Our target is a bacterial toxin of the RelE/ParE family, from a type II toxin-antitoxin system, and this is its sequence: MARKTRPISWIKAARKDFEAFPADVQLEAKRALTVIADGVTPDIAKPLKGLGSGISELVLRNRGDAYRVVYALQLDTDIWIIHAFQKKSKRGIQTPKEEIDLVRQRLKRLKEQL

We start from this 93-residue minibinder: SLEEEYEKVLKKEIEEFVKAKGKKKKRALADIVAFIIPSLMSKKLSEYFKKNYKKIIEENVKDEEKKKELLELFERVFKENEERYGRMRGRVI

Computed backbone of the complex, before any changes:
Amino acid sequence: MARKTRPISWIKAARKDFEAFPADVQLEAKRALTVIADGVTPDIAKPLKGLGSGISELVLRNRGDAYRVVYALQLDTDIWIIHAFQKKSKRGIQTPKEEIDLVRQRLKRLKEQL
Amino acid sequence: SLEEEYEKVLKKEIEEFVKAKGKKKKRALADIVAFIIPSLMSKKLSEYFKKNYKKIIEENVKDEEKKKELLELFERVFKENEERYGRMRGRVI
């Protein structure tokens, strides 16, 4: 038993939004998540500031559209998918304030349930 | 449906395998593995592809040797990865 692959768990609304992404985007995200579950940080992951430690997002692109998947590494033994969204603004790489606020709200609620 | 969208990706990968010659064949097989493994992270997709992979291969591959090769690939990947991806399927809240 040398290795423990971490379960990937979802906030329900995040999974619903993720499953509306193009299948190619979902597959790319899932490949990254399998690497994360084994303790490796993929090149497409970037930390999110202002949300506490262990909160990151996957940066995904498909045919000029940008997608993000926000996940938490340090809540419990699981990797938690907190939010998934298409970035509608093309200016810069920064996560819009509205999406950050939703992540913060979801993290607070999730911590109360864990 | 989500299964239909994933199946479109798989059919495209199978088409590349059918066309592939030489070293491109090895790459095409790796691309199919790169489809199968992450699709197993979803219980719904896992059940769909385990039920349907033989039919999908039969419908999209005419060459009997290539058909056998893909069937063996799918069966091997399922067998080698089922426990890992079963453990990876967490909770939904």

One side of the target's site is helical, with Ala23, Leu27 and Thr34 set among the charged Lys30, Arg31 and Asp38. The other offers a strand, Ile8 to Ile11, with Asp76, Asp78, Trp80 and Leu110 nearby. The binder meets this surface with its first, second and fourth helices and its C-terminal tail.

Every structure and outcome here comes from a prediction model, and real binding may differ. Each round makes one or more swaps in the incumbent, our best design so far.

We begin with proline in place of Phe35, a residue of the binder's second helix that rests on target Leu27. The calculation strongly disfavors it. Proline only grazes target Leu27 and Arg31, and contacts from the binder's first helix fall away too. Probably we pay both for removing a large hydrophobic ring and for putting proline, which lacks a backbone NH, into a helix.

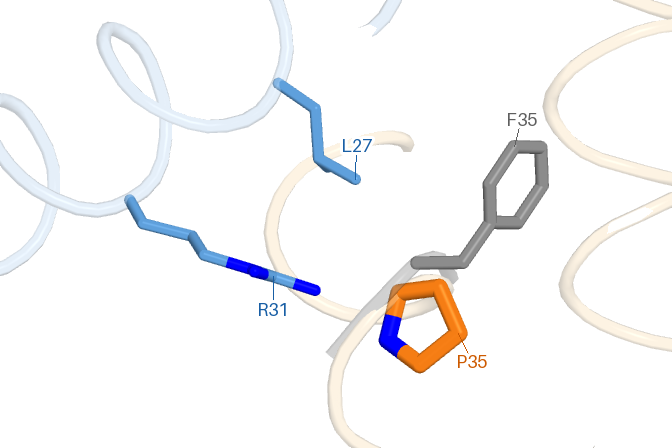
Proline (orange) in place of Phe35 (gray), with target Leu27 and Arg31 in blue. Each close-up shows one of several predicted models, with close polar atoms joined by dashes; the text follows the consensus of the predictions, so the two can differ.

Round two puts glutamate in place of both Tyr6 and Met41, and isoleucine in place of Arg91. Tyr6 touches target Ala23, Gln26, Leu27 and Lys30; Met41 lies against target Ile8, Lys30, Leu33 and Thr34; Arg91 forms salt bridges to target Asp76 and Asp78. This set is heavily disfavored. The model cannot place the binder reliably, plausibly because hydrophobic packing and charge pairing are removed together.

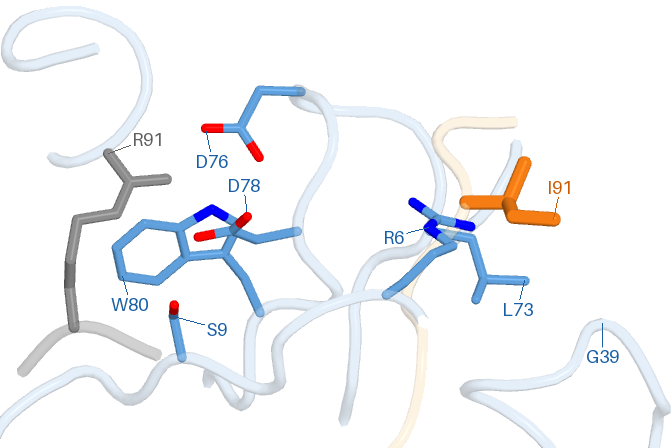
Isoleucine in place of Arg91, overlaid on the incumbent's pose, with target Asp76, Asp78 and Trp80.

Next come glutamine in place of Tyr6, on the first helix, and asparagine in place of both Arg84 and Arg91. Arg84, on the fourth helix, pairs with target Asp38, much as Arg91 does with its aspartates. Again the calculation strongly disfavors the variant. The binder shifts, and Gln6 hydrogen-bonds to target Arg31. Asn91 still bonds to the target strand, but the salt bridges from both positions are gone, which may explain part of the loss.

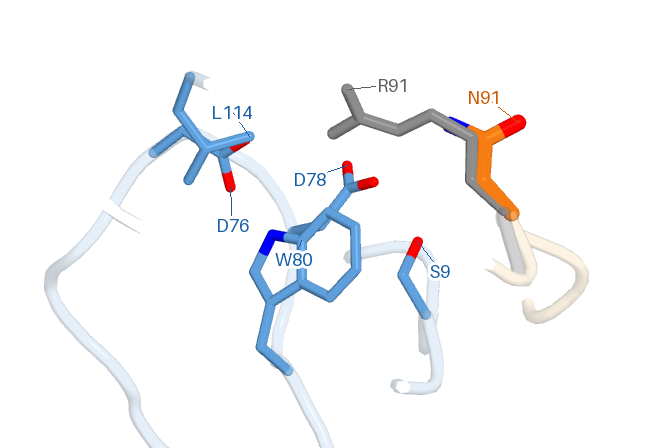
Asparagine in place of Arg91, with target Ser9, Asp76, Asp78 and Trp80.

Round four tries glutamate in place of Tyr6, glutamine in place of Ala34 and tyrosine in place of Ile93. Tyr6 hydrogen-bonds to target Gln26 and Lys30, Ala34 has a backbone hydrogen bond with target Arg31, and Ile93 nestles against target Trp80 and Leu110. The result is disfavored by a wide margin. No dependable pose emerges; tyrosine may fit poorly at the tail's tip, but we cannot separate the swaps.

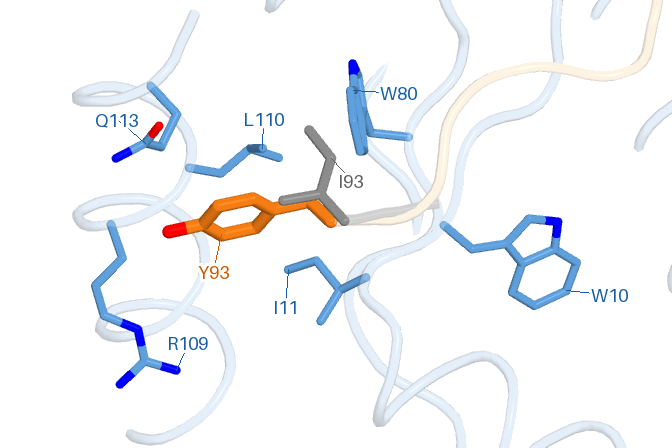
Tyrosine in place of Ile93, with target Trp10, Trp80 and Leu110.

Now we take leucine in place of Arg91, isoleucine in place of Val92 and threonine in place of Ile93. The old residues reach, respectively, target Asp76 and Asp78, Lys12 and Arg15, and Trp80 and Leu110. This tail is sharply disfavored by the calculation. The binder's position becomes uncertain, perhaps because the tail loses its positive side chain while its tip turns more polar.

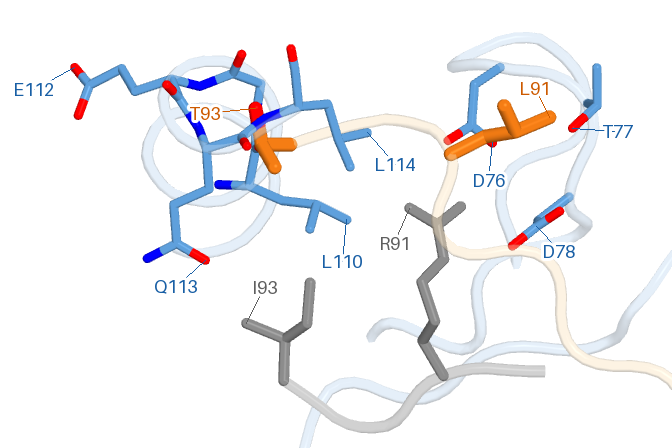
Leucine in place of Arg91 and threonine in place of Ile93, overlaid on the incumbent's pose, with target Asp76, Asp78 and Leu110.

Round six is histidine in place of Val9, which leans from the first helix onto target Leu27. The calculation disfavors it, though less severely than the earlier variants. Histidine still reaches that leucine, so the contacts alone do not explain this. A polar ring may simply suit it less well than valine does.

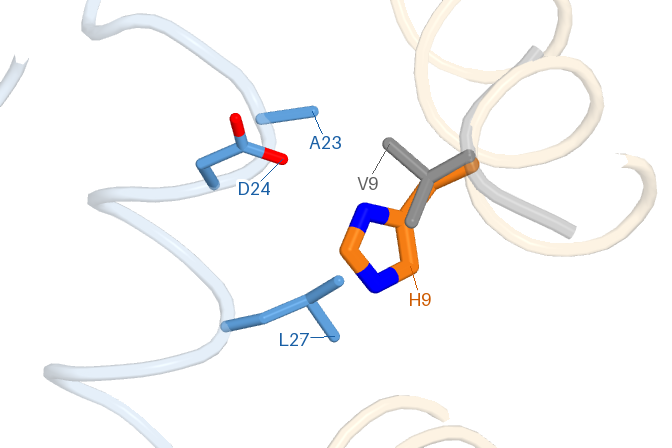
Histidine in place of Val9, with target Ala23, Asp24 and Leu27.

Then we have methionine in place of Leu2, glutamate in place of Arg91 and valine in place of Ile93. Leu2 touches target Glu19, while both tail residues touch target Trp80. The combination is strongly disfavored. We have no trustworthy pose to inspect, but in the old arrangement Glu91 would face target Asp76 and Asp78, so repulsion is a reasonable suspect.

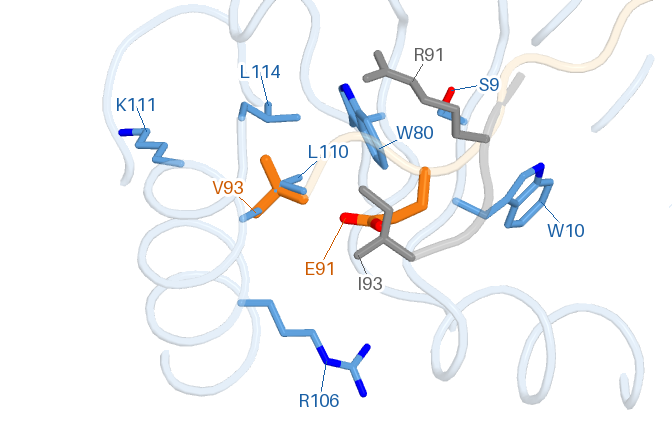
Valine in place of Ile93 and glutamate in place of Arg91, overlaid on the incumbent's pose, with target Ser9, Trp10, Trp80 and Leu110.

Round eight brings aspartate in place of Ala34, glutamine in place of Met88 and histidine in place of Gly90. Ala34 sits by target Arg31, and Met88 covers target Thr5, Ile8 and Thr34. Both Met88 and Gly90 bond backbone to backbone with target Ile8. The calculation disfavors this heavily. Asp34 keeps its backbone bond, while Gln88 and His90 bond to the target backbone at Thr5 and Ile8. The original backbone pairing is lost there, however, along with methionine's packing, and the new bonds seem a poor substitute.

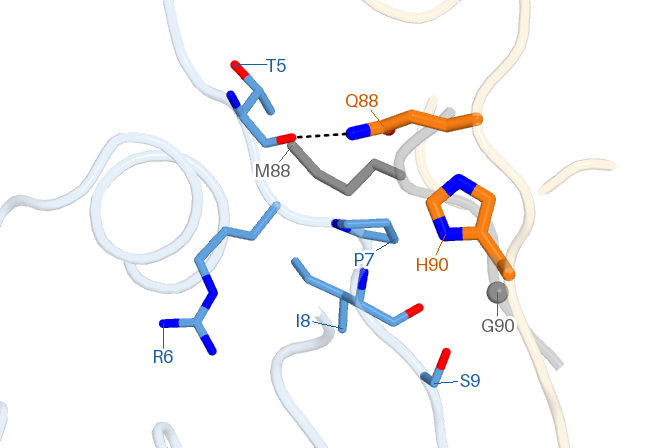
Glutamine in place of Met88 and histidine in place of Gly90, the old binder overlaid on the new pose, with target Thr5 through Ser9.

Consider next leucine in place of Ala34, alanine in place of Arg91 and valine in place of Ile93. The old residues' target partners include Arg31, the Asp76 and Asp78 pair, and Leu110, respectively. This too is strongly disfavored. The binder moves, and its Tyr6 leaves target Gln26. Ala91 bonds to the backbone of target Trp10 and Lys12, and Val93 meets target Ile11 and Leu110. Without its salt bridges, the tail may be slipping along the strand.

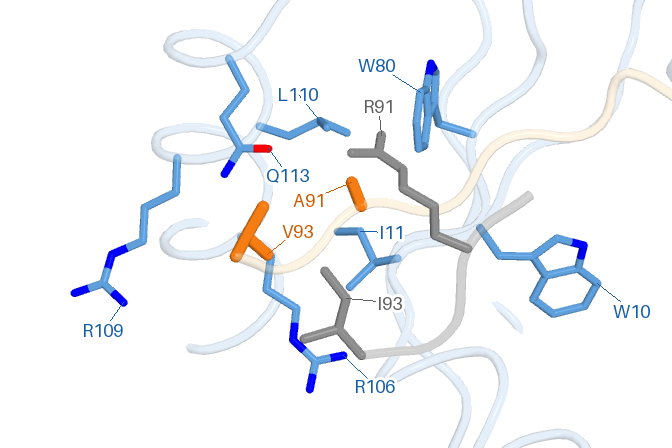
Alanine in place of Arg91 and valine in place of Ile93, the old binder overlaid on the new pose, with target Trp10, Ile11, Trp80 and Leu110.

Round ten uses arginine in place of Val9, glutamate in place of Met88 and phenylalanine in place of Ile93, residues that lie on target Leu27, Ile8 and Trp80, respectively. The calculation disfavors the trio by a large margin and finds no convincing arrangement. Putting charges against hydrophobic surface is one likely cost, and the bulkier tip could be another.

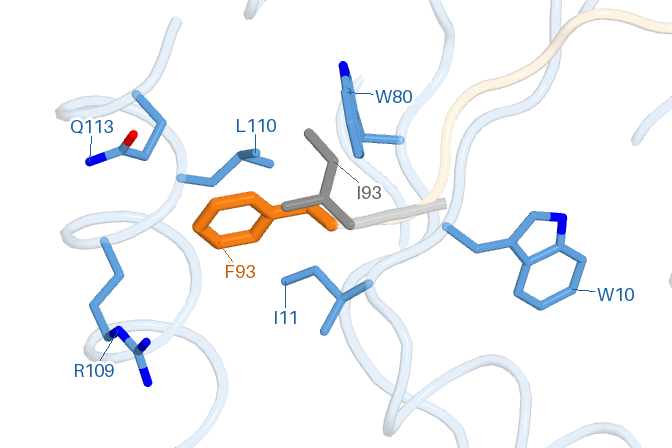
Phenylalanine in place of Ile93, with target Trp10, Trp80 and Leu110.

Arginine in place of Val9, beside target Leu27, returns with leucine in place of Arg84 and phenylalanine in place of Arg91. Both outgoing arginines pair with target aspartates. The variant is sharply disfavored, and its pose is unresolved. Neither hydrophobic replacement can form a salt bridge, which probably contributes. Our incumbent is still the starting design.

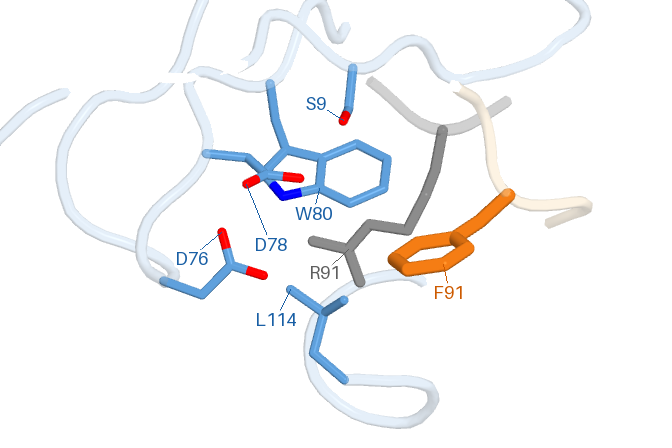
Phenylalanine in place of Arg91, overlaid on the incumbent's pose, with target Asp76, Asp78 and Trp80.

Round twelve tries valine in place of Pro38, lysine in place of Glu65 and leucine in place of Met88. Pro38, in the second helix, touches target Leu27, Lys30 and Arg31; Glu65 has no lasting target contact; Met88 covers target Thr5, Ile8 and Thr34. The calculation favors this set, and all three swaps enter the incumbent. Val38 keeps proline's partners, and Lys65 stays off the interface. Leu88 preserves the backbone pairing and fits against target Ile8, Thr34 and Ala37, though binder Tyr6 and Ala34 lose their hydrogen bonds to target Lys30 and Arg31. A more regular second helix or a snugger fit at 88 could be responsible; this round cannot tell us which.

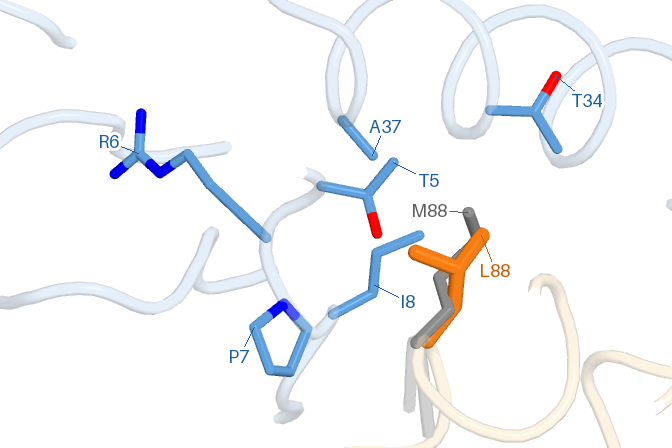
Leucine in place of Met88, with target Ile8, Thr34 and Ala37.

On that design we put tryptophan in place of both Phe35 and Gly90, and tyrosine in place of Val38. Phe35 and Val38 share target Leu27, while Gly90 pairs with the backbone of target Ile8. The outcome is heavily disfavored. The model settles on no reliable complex, and since every swap adds bulk, crowding is a plausible cause.

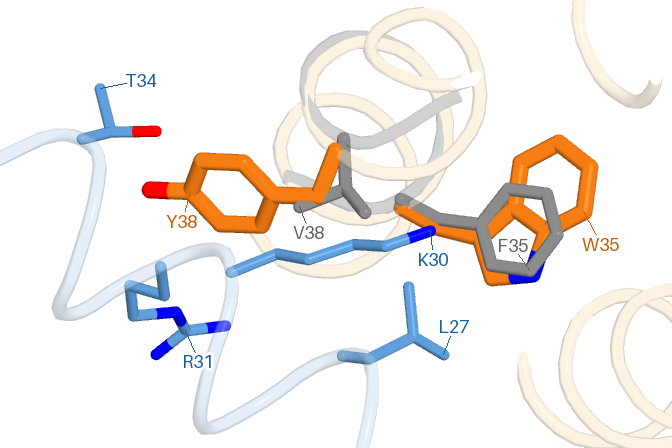
Tyrosine in place of Val38 and tryptophan in place of Phe35, with target Leu27, Lys30, Arg31 and Thr34.

Round fourteen has isoleucine in place of Val9, and lysine in place of both Glu69 and Leu88. Val9 now touches target Ala23 and Leu27, Glu69 has no regular target partner, and Leu88 sits against target Ile8, Thr34 and Ala37. The calculation strongly disfavors the change. Ile9 meets target Asp24 and Leu27, but Lys88 merely brushes target Pro7, without the packing or backbone pairing. That suggests a charge is unwelcome at 88, though the swap is not tested alone.

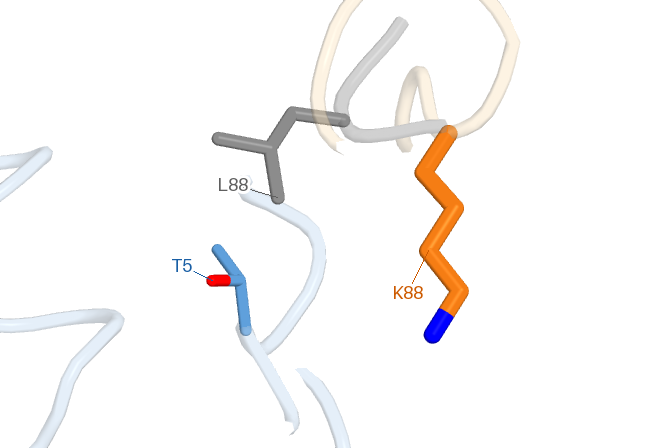
Lysine in place of Leu88, the old binder overlaid on the new pose, with target Thr5.

Next is threonine in place of Ala34, which in the incumbent rests against target Arg31. This swap is favored by the calculation and carried forward. Threonine touches the same arginine, so no new partner explains the gain. Its slightly larger side chain may cover the arginine's long stem better.

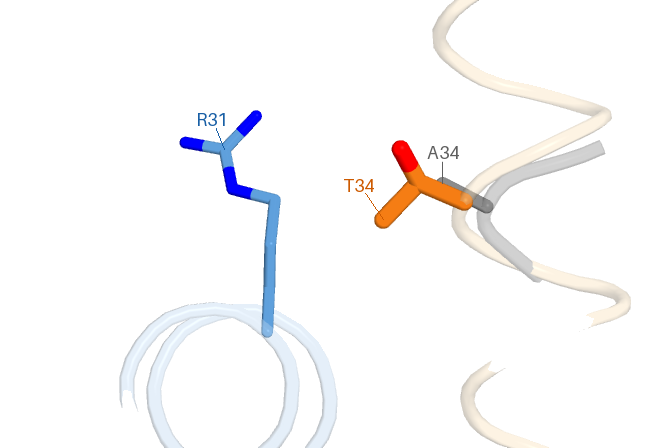
Threonine in place of Ala34, with target Arg31.

Round sixteen puts glycine in place of Glu5, glutamate in place of Lys8 and glutamine in place of Glu13, all on the first helix. Glu5 just skims target Ala23, and the others make no persistent target contact. The calculation favors the set, which joins the incumbent. Gly5 only grazes target Ala23, as Gln13 does target Leu27, so the contacts explain little. Rearranged charge near target Asp24 might help.

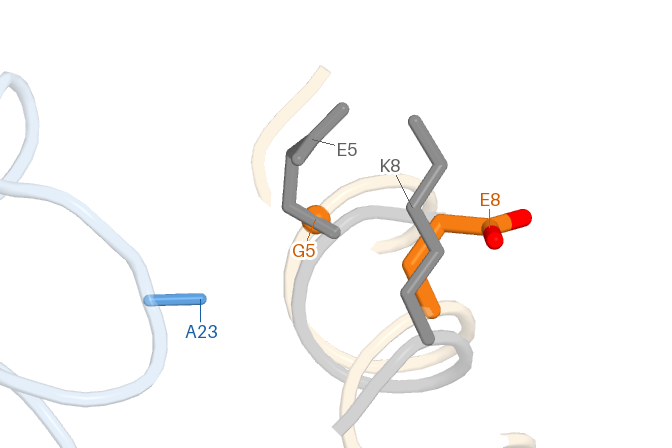
Glycine in place of Glu5 and glutamate in place of Lys8, with target Ala23.

That leaves our best design, strongly favored over the start by the calculation. It carries Gly5, Glu8, Gln13, Thr34, Val38, Lys65 and Leu88, and reads: SLEEGYEEVLKKQIEEFVKAKGKKKKRALADIVTFIIVSLMSKKLSEYFKKNYKKIIEENVKDEKKKKELLELFERVFKENEERYGRLRGRVI

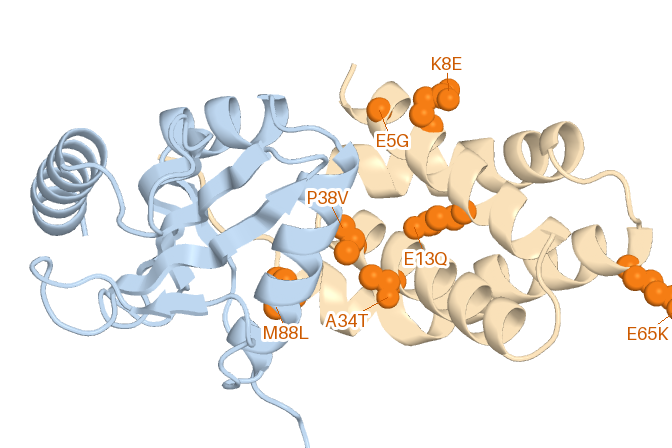
The whole final complex, with the target pale blue, the binder pale orange and the side chains that differ from the start as orange spheres.

So what does this target want? The predictions favor a binder whose residues 88, 90, 91 and 93 pair backbone to backbone along the target from Ile8 to Lys12. They favor a hydrophobic side chain such as leucine at 88, glycine at 90, arginine at 91 for target Asp76 and Asp78, and isoleucine at 93 for target Trp80 and Leu110. Binder Arg84 adds a salt bridge to target Asp38. These positions change only alongside others, so their individual importance is inferred.

Against the target's helical face, the predictions favor aromatic Tyr6 and Phe35, compact Val9, Thr34 and Val38, and hydrophobic Met41 on the binder. They disfavor proline at 35 and histidine at 9, each tested alone. They also disfavor combinations that remove Arg91, replace Ile93, put a polar or charged side chain at 88, or crowd large rings into 35, 38 and 90.